A protein surface that mixes greasy side chains with hydroxyl groups and positive charges poses a chemical problem: covering it displaces water from groups that are better off without it and from groups that depend on it. The surface here is a mostly helical site on a Crp/Fnr family transcriptional regulator from Pseudomonadota, and its partner is a 74-residue minibinder. All structures and effects on binding are computed rather than measured, and reflect how a predictive model judges the interface.

Target sequence: MLLPTQNLSDEKRKLLKLYSALSEQDKLSLLAFAEFLLQRSVPDAEENKPTQLPEPKPIPRPEGESVVGAIKRLSESYHMLERSALLTETSSLMTAHVMHGRSAAEVIDELEALFKRHYEELVSTLREQ

Starting binder: DKKEFRKLFKELRKLMKKLGVENADEAVDLLIEFFELWYEYAENDEEAYRFFEKFFRKIYRELLKRLKRKKKKR

The predicted pose of the binder on its target:
Amino acid sequence: MLLPTQNLSDEKRKLLKLYSALSEQDKLSLLAFAEFLLQRSVPDAEENKPTQLPEPKPIPRPEGESVVGAIKRLSESYHMLERSALLTETSSLMTAHVMHGRSAAEVIDELEALFKRHYEELVSTLREQ
Amino acid sequence: DKKEFRKLFKELRKLMKKLGVENADEAVDLLIEFFELWYEYAENDEEAYRFFEKFFRKIYRELLKRLKRKKKKR
């Protein structure tokens, strides 16, 4: 009765819906603003405050990783990337693995390149603003 | 609805086994993990949900095509 429940995350679900509906440019602006607010709320030791460029979270690649495990890890590392593009392209790589016999190791290498490429494109777009 | 996807995964498993796919159970379990990874996002985004549903049905149709070709070769 006093414990928070999953239904209390309606604000999170609404935020995800709004984010998903935004243009690519507006998604980038929202992420930049959210990072600004986070820095303001958590006073760090003074340094040259980052220019709002999100950085990948370093998560080591485990041995014997499954393709879905890699998608989970890379999605967490590259949390700033837009999910609809990731769904489409990870689906293609799942097909390569499951339907066309590509090895997990090869597909995971391609997943890493895919996420890195999207990140580099995002960073390039943010620098041109 | 998750119920329709569970029915689809049962049919995918049957088709992969009929085709003689090595490790058919592992392959379908991986597809189920992929479904569970994305389902929460897909249920909250109409375009994502349509793509997601089409993706799994496309796999089903491709397996049916492969089964027809296998029967013809006999």
């Amino acid at each position: 009765m006093l414990l928070p429940t999953q239904n209390l995350s309606d604000e999170k679900r609404k935020l995800l819906k709004l984010y998903s509906a935004l243009s690519e440019q507006d998604k980038l602006s929202l992420l930049a603003f959210a990072e600004f607010l986070l820095q303001r709320s958590v006073p760090d030791a003074e340094e040259n405050k980052p220019t709002q460029l999100p950085e990948p979270k370093p998560i080591p690649r485990p041995e014997g990783e499954s393709v879905v495990g890699a998608i989970k890890r890379l999605s967490e590392s590259y949390h700033m990337l837009e999910r609809s593009a990731l769904l489409t392209e990870t689906s293609s790589l799942m097909t390569a693995h499951v339907m066309h016999g590509r090895s997990a190791a090869e597909v995971i290498d391609e997943l890493e390149a895919l996420f890195k490429r999207h990140y580099e494109e995002l960073v390039s777009t943010l620098r041109e603003q | 609805d998750k119920k329709e996807f569970r029915k689809l995964f049962k049919e995918l498993r049957k088709l992969m086994k009929k085709l003689g796919v090595e490790n058919a159970d592992e392959a379908v379990d991986l597809l189920i993990e992929f479904f569970e990874l994305w389902y929460e996002y897909a249920e909250n985004d109409e375009e994502a949900y349509r793509f997601f549903e089409k993706f799994f049905r496309k796999i089903y149709r491709e397996l049916l095509k492969r089964l027809k070709r296998k029967k013809k070769k006999r």

Each step alters the parent, meaning the best binder so far.

## Step 1: Positions 31 and 41

On the binder's second helix, Leu31 touches target Val98, and Tyr41 lies against target Arg83 and Ser84. What follows from p.Leu31Asn with p.Tyr41Thr?

The pair is predicted to diminish binding greatly, and the parent stays. The variant cannot be placed reliably on the target. Both replacements are polar and offer less packing surface, a plausible cause, but their effects cannot be separated.

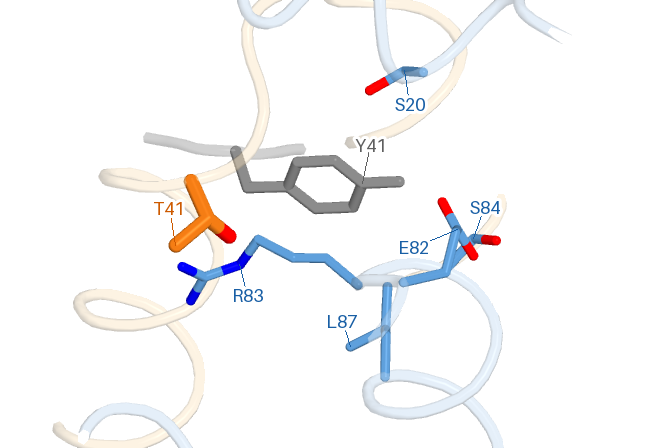
The p.Tyr41Thr change, overlaid on the parent's pose, with the old side chain gray, the new one orange and target residues, including Arg83 and Ser84, blue. These views use one predicted model apiece and draw its polar contacts as dashes; some don't hold up in repeat predictions, and the text doesn't count them.

## Step 2: Positions 30 and 62

Binder Leu30 contacts target Val68 and Met94, while Glu62, on the binder's third helix, meets target Met99. How do p.Leu30Glu and p.Glu62Trp fare together?

They are computed to be unfavorable and are dropped. Glu30 keeps Met94, loses Val68 and hydrogen-bonds to target His97 and the Val67 backbone. Trp62 touches target Met99 and His100. Elsewhere, binder Leu31 gains target Met94, Phe52 leaves target Leu87, and Arg66 loses its hydrogen bond to the Met99 backbone. The new bonds may not repay the cost of partly burying a charge, though either change could be responsible.

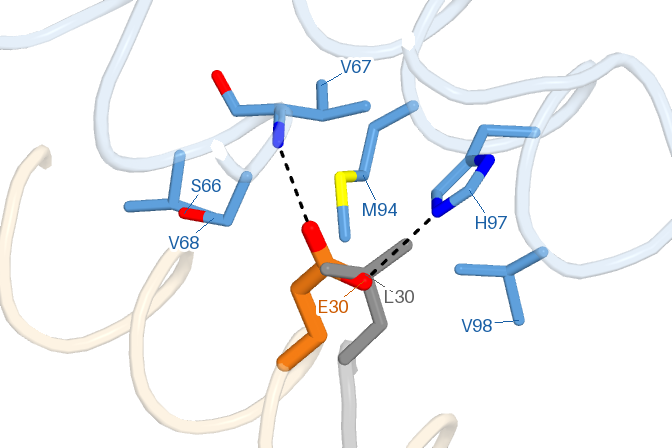
The p.Leu30Glu change near target Val67, Val68, Met94 and His97.

## Step 3: Position 37

Leu37, on the binder's second helix, rests against target Ile71 and Lys72. What does shortening it with p.Leu37Ala do?

The variant is predicted to bind far more weakly, so leucine stays. Ala37 touches Lys72 but not Ile71, and binder Trp38 loses target Leu86. A methyl group probably leaves a gap where leucine supplies nonpolar packing.

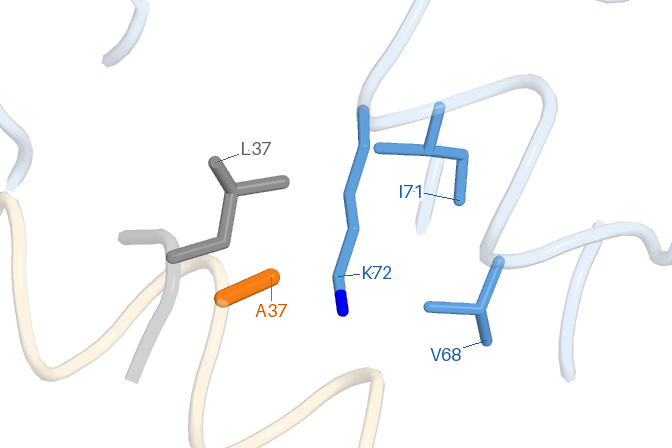
The p.Leu37Ala change beside target Val68, Ile71 and Lys72.

## Step 4: Position 55

Phe55, on the binder's third helix, lies against target Ser91. How does p.Phe55Asn suit this polar neighbor?

The result is a large predicted loss, and the change is discarded. No dependable bound arrangement emerges. Although asparagine can form hydrogen bonds, it likely lacks the reach and broad surface of the ring.

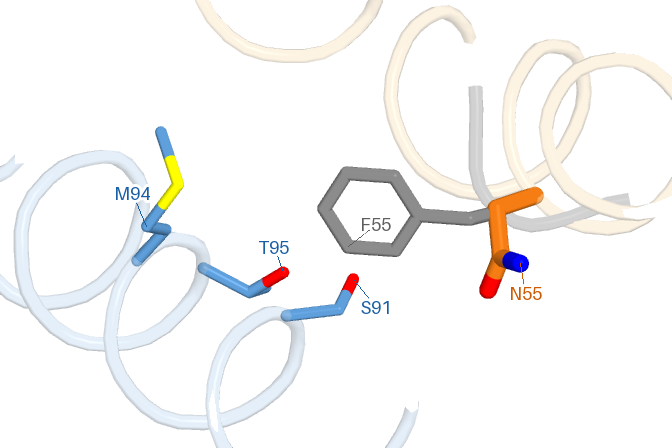
The p.Phe55Asn change with target Ser91, Met94 and Thr95.

## Step 5: Position 34

From the second helix, binder Phe34 contacts target Ile71, Leu87, Thr90, Ser91 and Met94. What is the effect of p.Phe34Met?

It is expected to reduce affinity sharply, and phenylalanine remains. The variant's placement is too uncertain to assign contacts. Since methionine is also hydrophobic, this spot may need the bulk and rigidity of a ring.

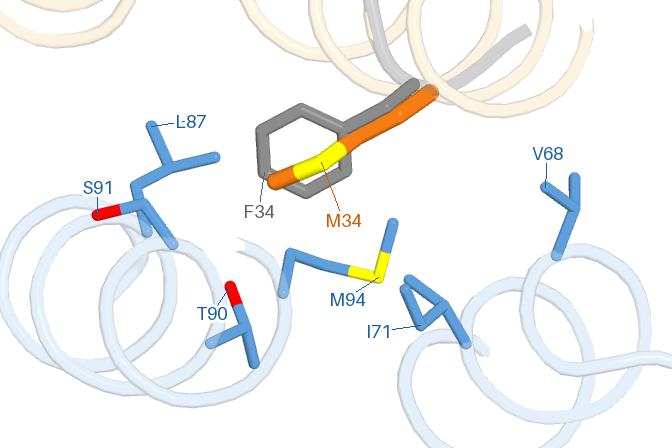
The p.Phe34Met change among target Ile71, Leu87, Thr90, Ser91 and Met94.

## Step 6: Position 43

Glu43 sits in a binder loop without lasting target contact. Does reversing its charge with p.Glu43Lys matter?

Predicted binding is about the same, so the parent stands. Lys43 finds no stable partner either, which probably explains why the swap counts for little.

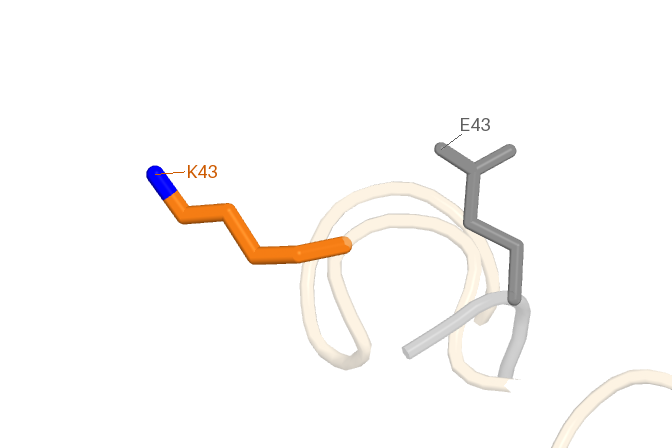
The p.Glu43Lys change, with the parent overlaid on the new pose and no target residue near enough to draw.

## Step 7: Position 55

Binder Phe55 presents its ring to target Ser91. What happens when p.Phe55Tyr adds a hydroxyl?

The change is predicted to boost binding and enters the parent. The binder shifts on the target, and Tyr55 keeps the Ser91 packing while hydrogen-bonding to that residue's backbone and to target Thr95. Taken with the asparagine result, this suggests that a polar group helps here when a ring carries it to its partners.

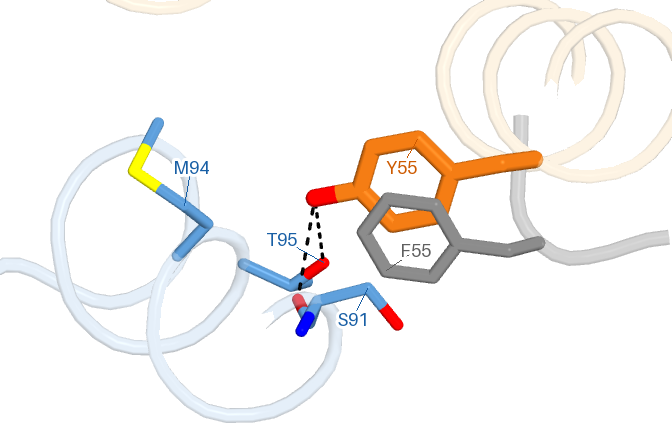
The p.Phe55Tyr change with target Ser91, Met94 and Thr95.

## Step 8: Position 59

Ile59, on the binder's third helix, leans on target Met99. How does p.Ile59Gln compare?

Glutamine is computed to be unfavorable and is not kept. It still touches Met99, but binder Glu62 and Arg66 no longer pack against that residue. The branched, nonpolar isoleucine may hold this cluster together better than a flexible amide does.

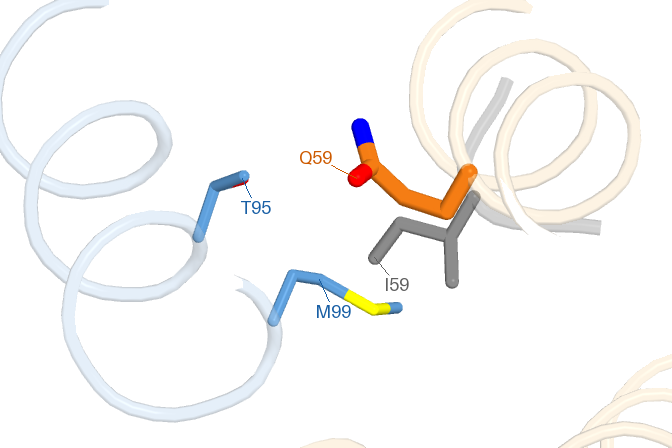
The p.Ile59Gln change near target Thr95 and Met99.

## Step 9: Position 30

Binder Leu30 sits against target Val68 and Met94. What comes of p.Leu30Met?

Expected affinity hardly moves, and leucine is retained. The binder settles differently, with Met30 keeping Met94 and exchanging Val68 for target His97. The two packing arrangements seem to be of similar worth.

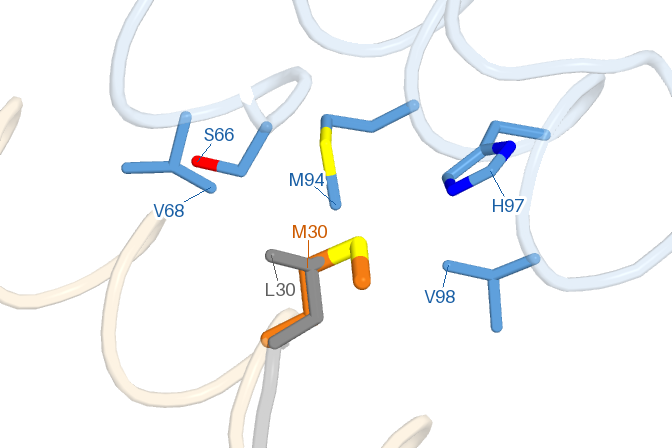
The p.Leu30Met change beside target Val68, Met94 and His97.

## Step 10: Position 42

Ala42, at the end of the binder's second helix, has no consistent target contact. What does enlarging it with p.Ala42Leu do?

This variant is predicted to bind more tightly and becomes the parent. Leu42 reaches target Arg83 and Ser84. Even polar residues have methylene groups to pack against, and the longer side chain probably extends the interface over them.

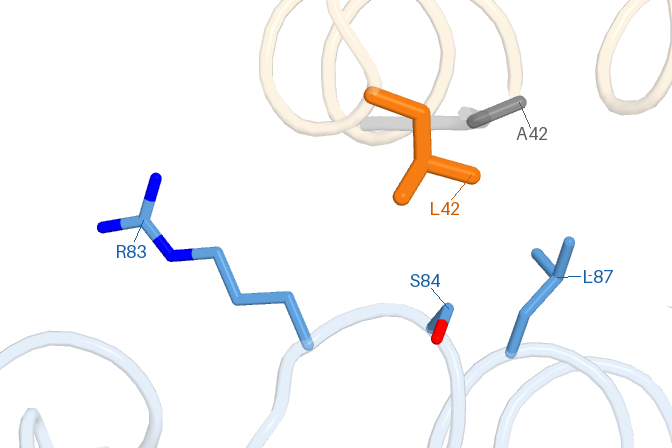
The p.Ala42Leu change near target Arg83, Ser84 and Leu87.

## Step 11: Position 41

In the current parent, Tyr41 touches target Ser75 and Arg83. How does p.Tyr41Met fare?

Computed binding is essentially level, and tyrosine stays. Met41 meets the same residues, although binder Tyr55 loses a hydrogen bond to the backbone of target Thr95. A long side chain apparently suffices at position 41, aromatic or not.

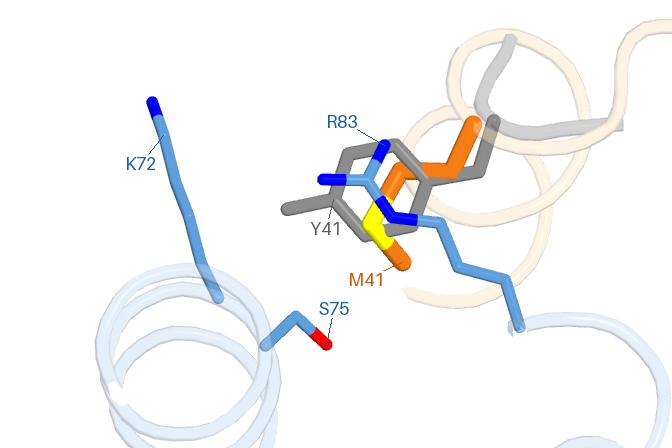
The p.Tyr41Met change with target Lys72, Ser75 and Arg83.

## Step 12: Positions 47 and 51

On the binder's third helix, Glu47 has no regular target partner, while Phe51 covers target Leu87, Thr88 and Ser91. What results from p.Glu47Lys with p.Phe51Leu?

A large predicted loss rules the pair out. Lys47 remains unengaged, and Leu51 keeps only Leu87, which binder Phe34 also picks up. Lost packing on Thr88 and Ser91 is the likelier cause, though the charge reversal may contribute.

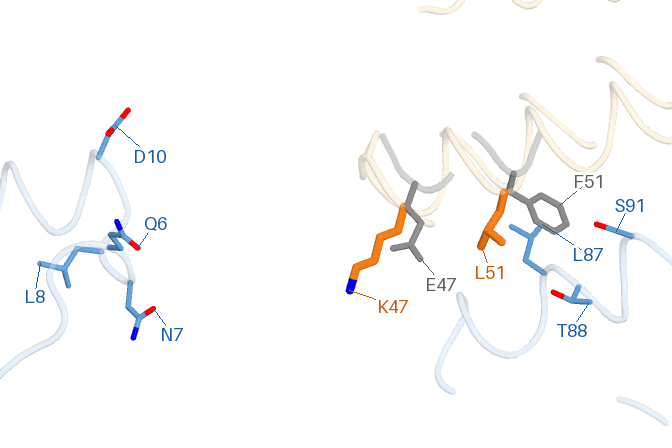
The p.Phe51Leu and p.Glu47Lys changes with target residues including Gln6, Asp10, Leu87, Thr88 and Ser91.

## Step 13: Position 51

Binder Phe51 still spans target Leu87, Thr88 and Ser91. What does p.Phe51Arg do on its own?

It is predicted to diminish binding severely, so the parent is unchanged. Arg51 touches only Leu87, and binder Arg66 loses a hydrogen bond to target His100. Leucine and arginine give up the same contacts at position 51, suggesting that neither greasiness nor length replaces the broad aromatic face.

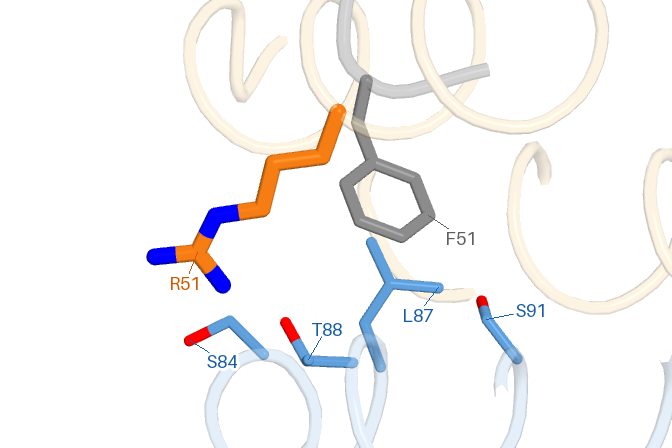
The p.Phe51Arg change near target Ser84, Leu87, Thr88 and Ser91.

## Step 14: Position 58

Lys58, on the binder's third helix, makes no persistent contact with the target. Does p.Lys58Arg make a difference?

The change is computed to be roughly neutral and is left behind. Arg58 keeps the charge and likewise has no steady partner, so the target presumably meets much the same surface.

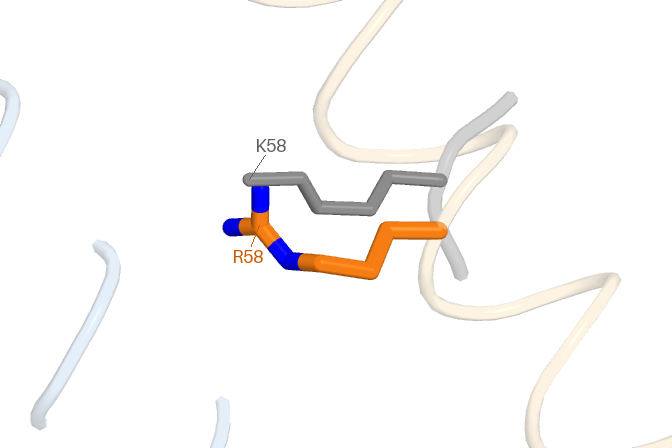
The p.Lys58Arg change, with no target residue close enough to show.

## Step 15: Positions 31 and 47

Binder Leu31 now contacts target Met94 and Val98, while binder Glu47 remains unengaged. How do p.Leu31Met and p.Glu47His fare together?

Expected affinity stays about level, and neither is adopted. Met31 keeps both partners, and His47 finds none that lasts. Methionine seems able to supply leucine's nonpolar packing here, although it is not tested alone.

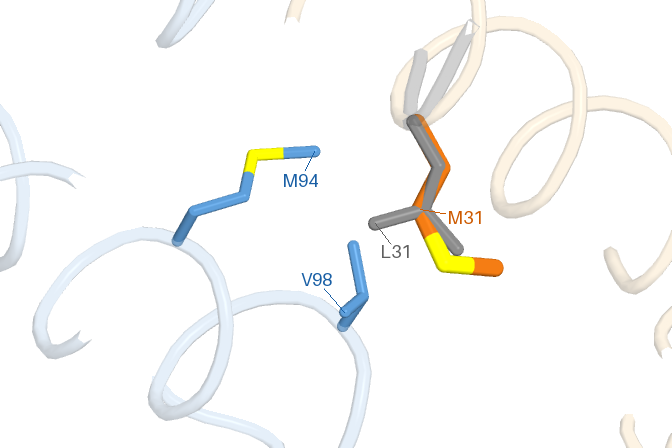
The p.Leu31Met change beside target Met94 and Val98.

## Step 16: Positions 27 and 43

Ala27, on the binder's second helix, only grazes target Val98, and Glu43 in the binder's loop has no stable target contact. What follows from p.Ala27Lys with p.Glu43Tyr?

The pair is expected to enhance affinity, and both join the parent. Lys27 rests on Val98, probably through its hydrocarbon stem. Tyr43 lies against target Arg13, Lys14 and Lys17, and binder Asp45 gains a salt bridge to Arg13. Aromatic rings pair well with cationic side chains, which may explain why tyrosine settles where glutamate and lysine do not. Still, neither change can be credited alone.

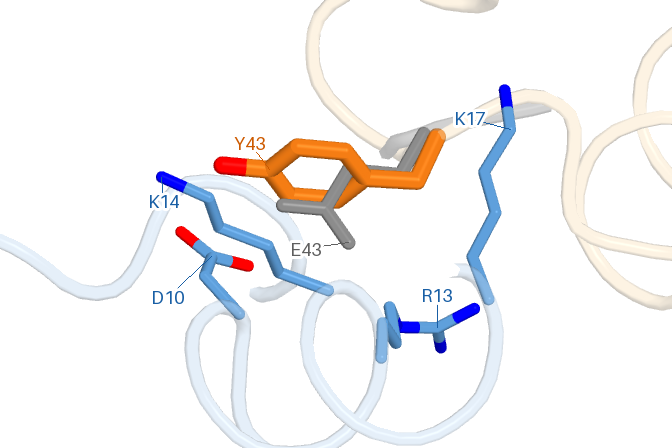
The p.Glu43Tyr change near target Asp10, Arg13, Lys14 and Lys17, with the parent overlaid on the new pose.

## Step 17: Position 31

Binder Leu31 lies against target Met94 and Val98. What does introducing a ring with p.Leu31Phe do?

No appreciable difference in binding is predicted, so leucine stays. Phe31 keeps both contacts and adds target Met99, while binder Tyr43 loses target Arg13. These effects may cancel, or leucine may already provide enough nonpolar surface.

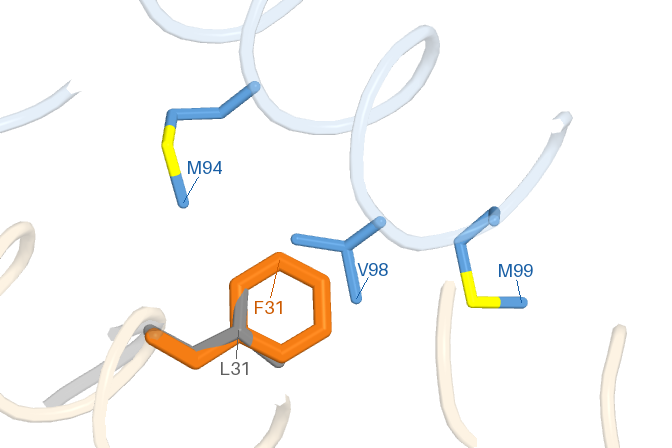
The p.Leu31Phe change with target Met94, Val98 and Met99.

## The resulting design

The best design comes from step 16 and carries p.Ala27Lys, p.Ala42Leu, p.Glu43Tyr and p.Phe55Tyr. It is predicted to bind far more tightly than the starting binder, with a confidently modelled interface.

Final binder: DKKEFRKLFKELRKLMKKLGVENADEKVDLLIEFFELWYEYLYNDEEAYRFFEKYFRKIYRELLKRLKRKKKKR

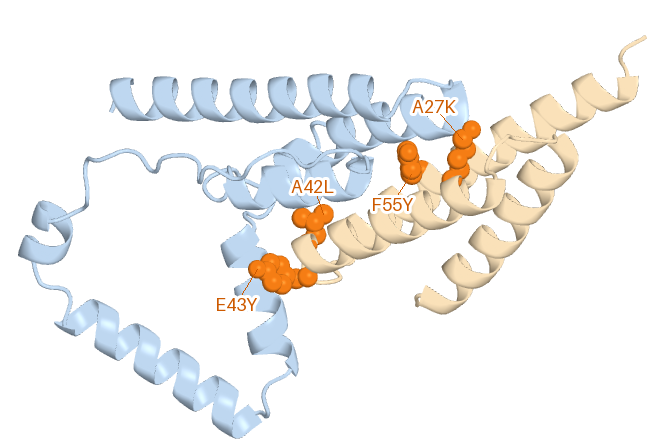
The whole final complex, with the target pale blue, the binder pale orange and side chains that differ from the start as orange spheres.

At the center of the site, the predictions favor large hydrophobic side chains: binder Phe34 against target Ile71 and Met94, Leu37 against target Ile71 and Lys72, and Phe51 across target Leu87, Thr88 and Ser91. Binder Trp38 also packs here and hydrogen-bonds to target Thr90, though it is never varied. At binder position 55 they favor tyrosine, which combines ring packing with hydrogen bonds to target Ser91 and Thr95, and at 59 a nonpolar partner for target Met99.

Around this core, the predictions favor reach. Binder Leu42 ends up against target Arg13 and Ser84, while binder Lys27 and Tyr43, supported only as a pair, extend to target Val98 and the basic patch of Arg13, Lys14 and Lys17. Binder positions 30, 31 and 41 accept other sizable nonpolar residues without a predicted gain. The predictions argue against shortening binder Leu37, removing the rings at 34, 51 or 55, or trading hydrophobic packing for polar or charged side chains.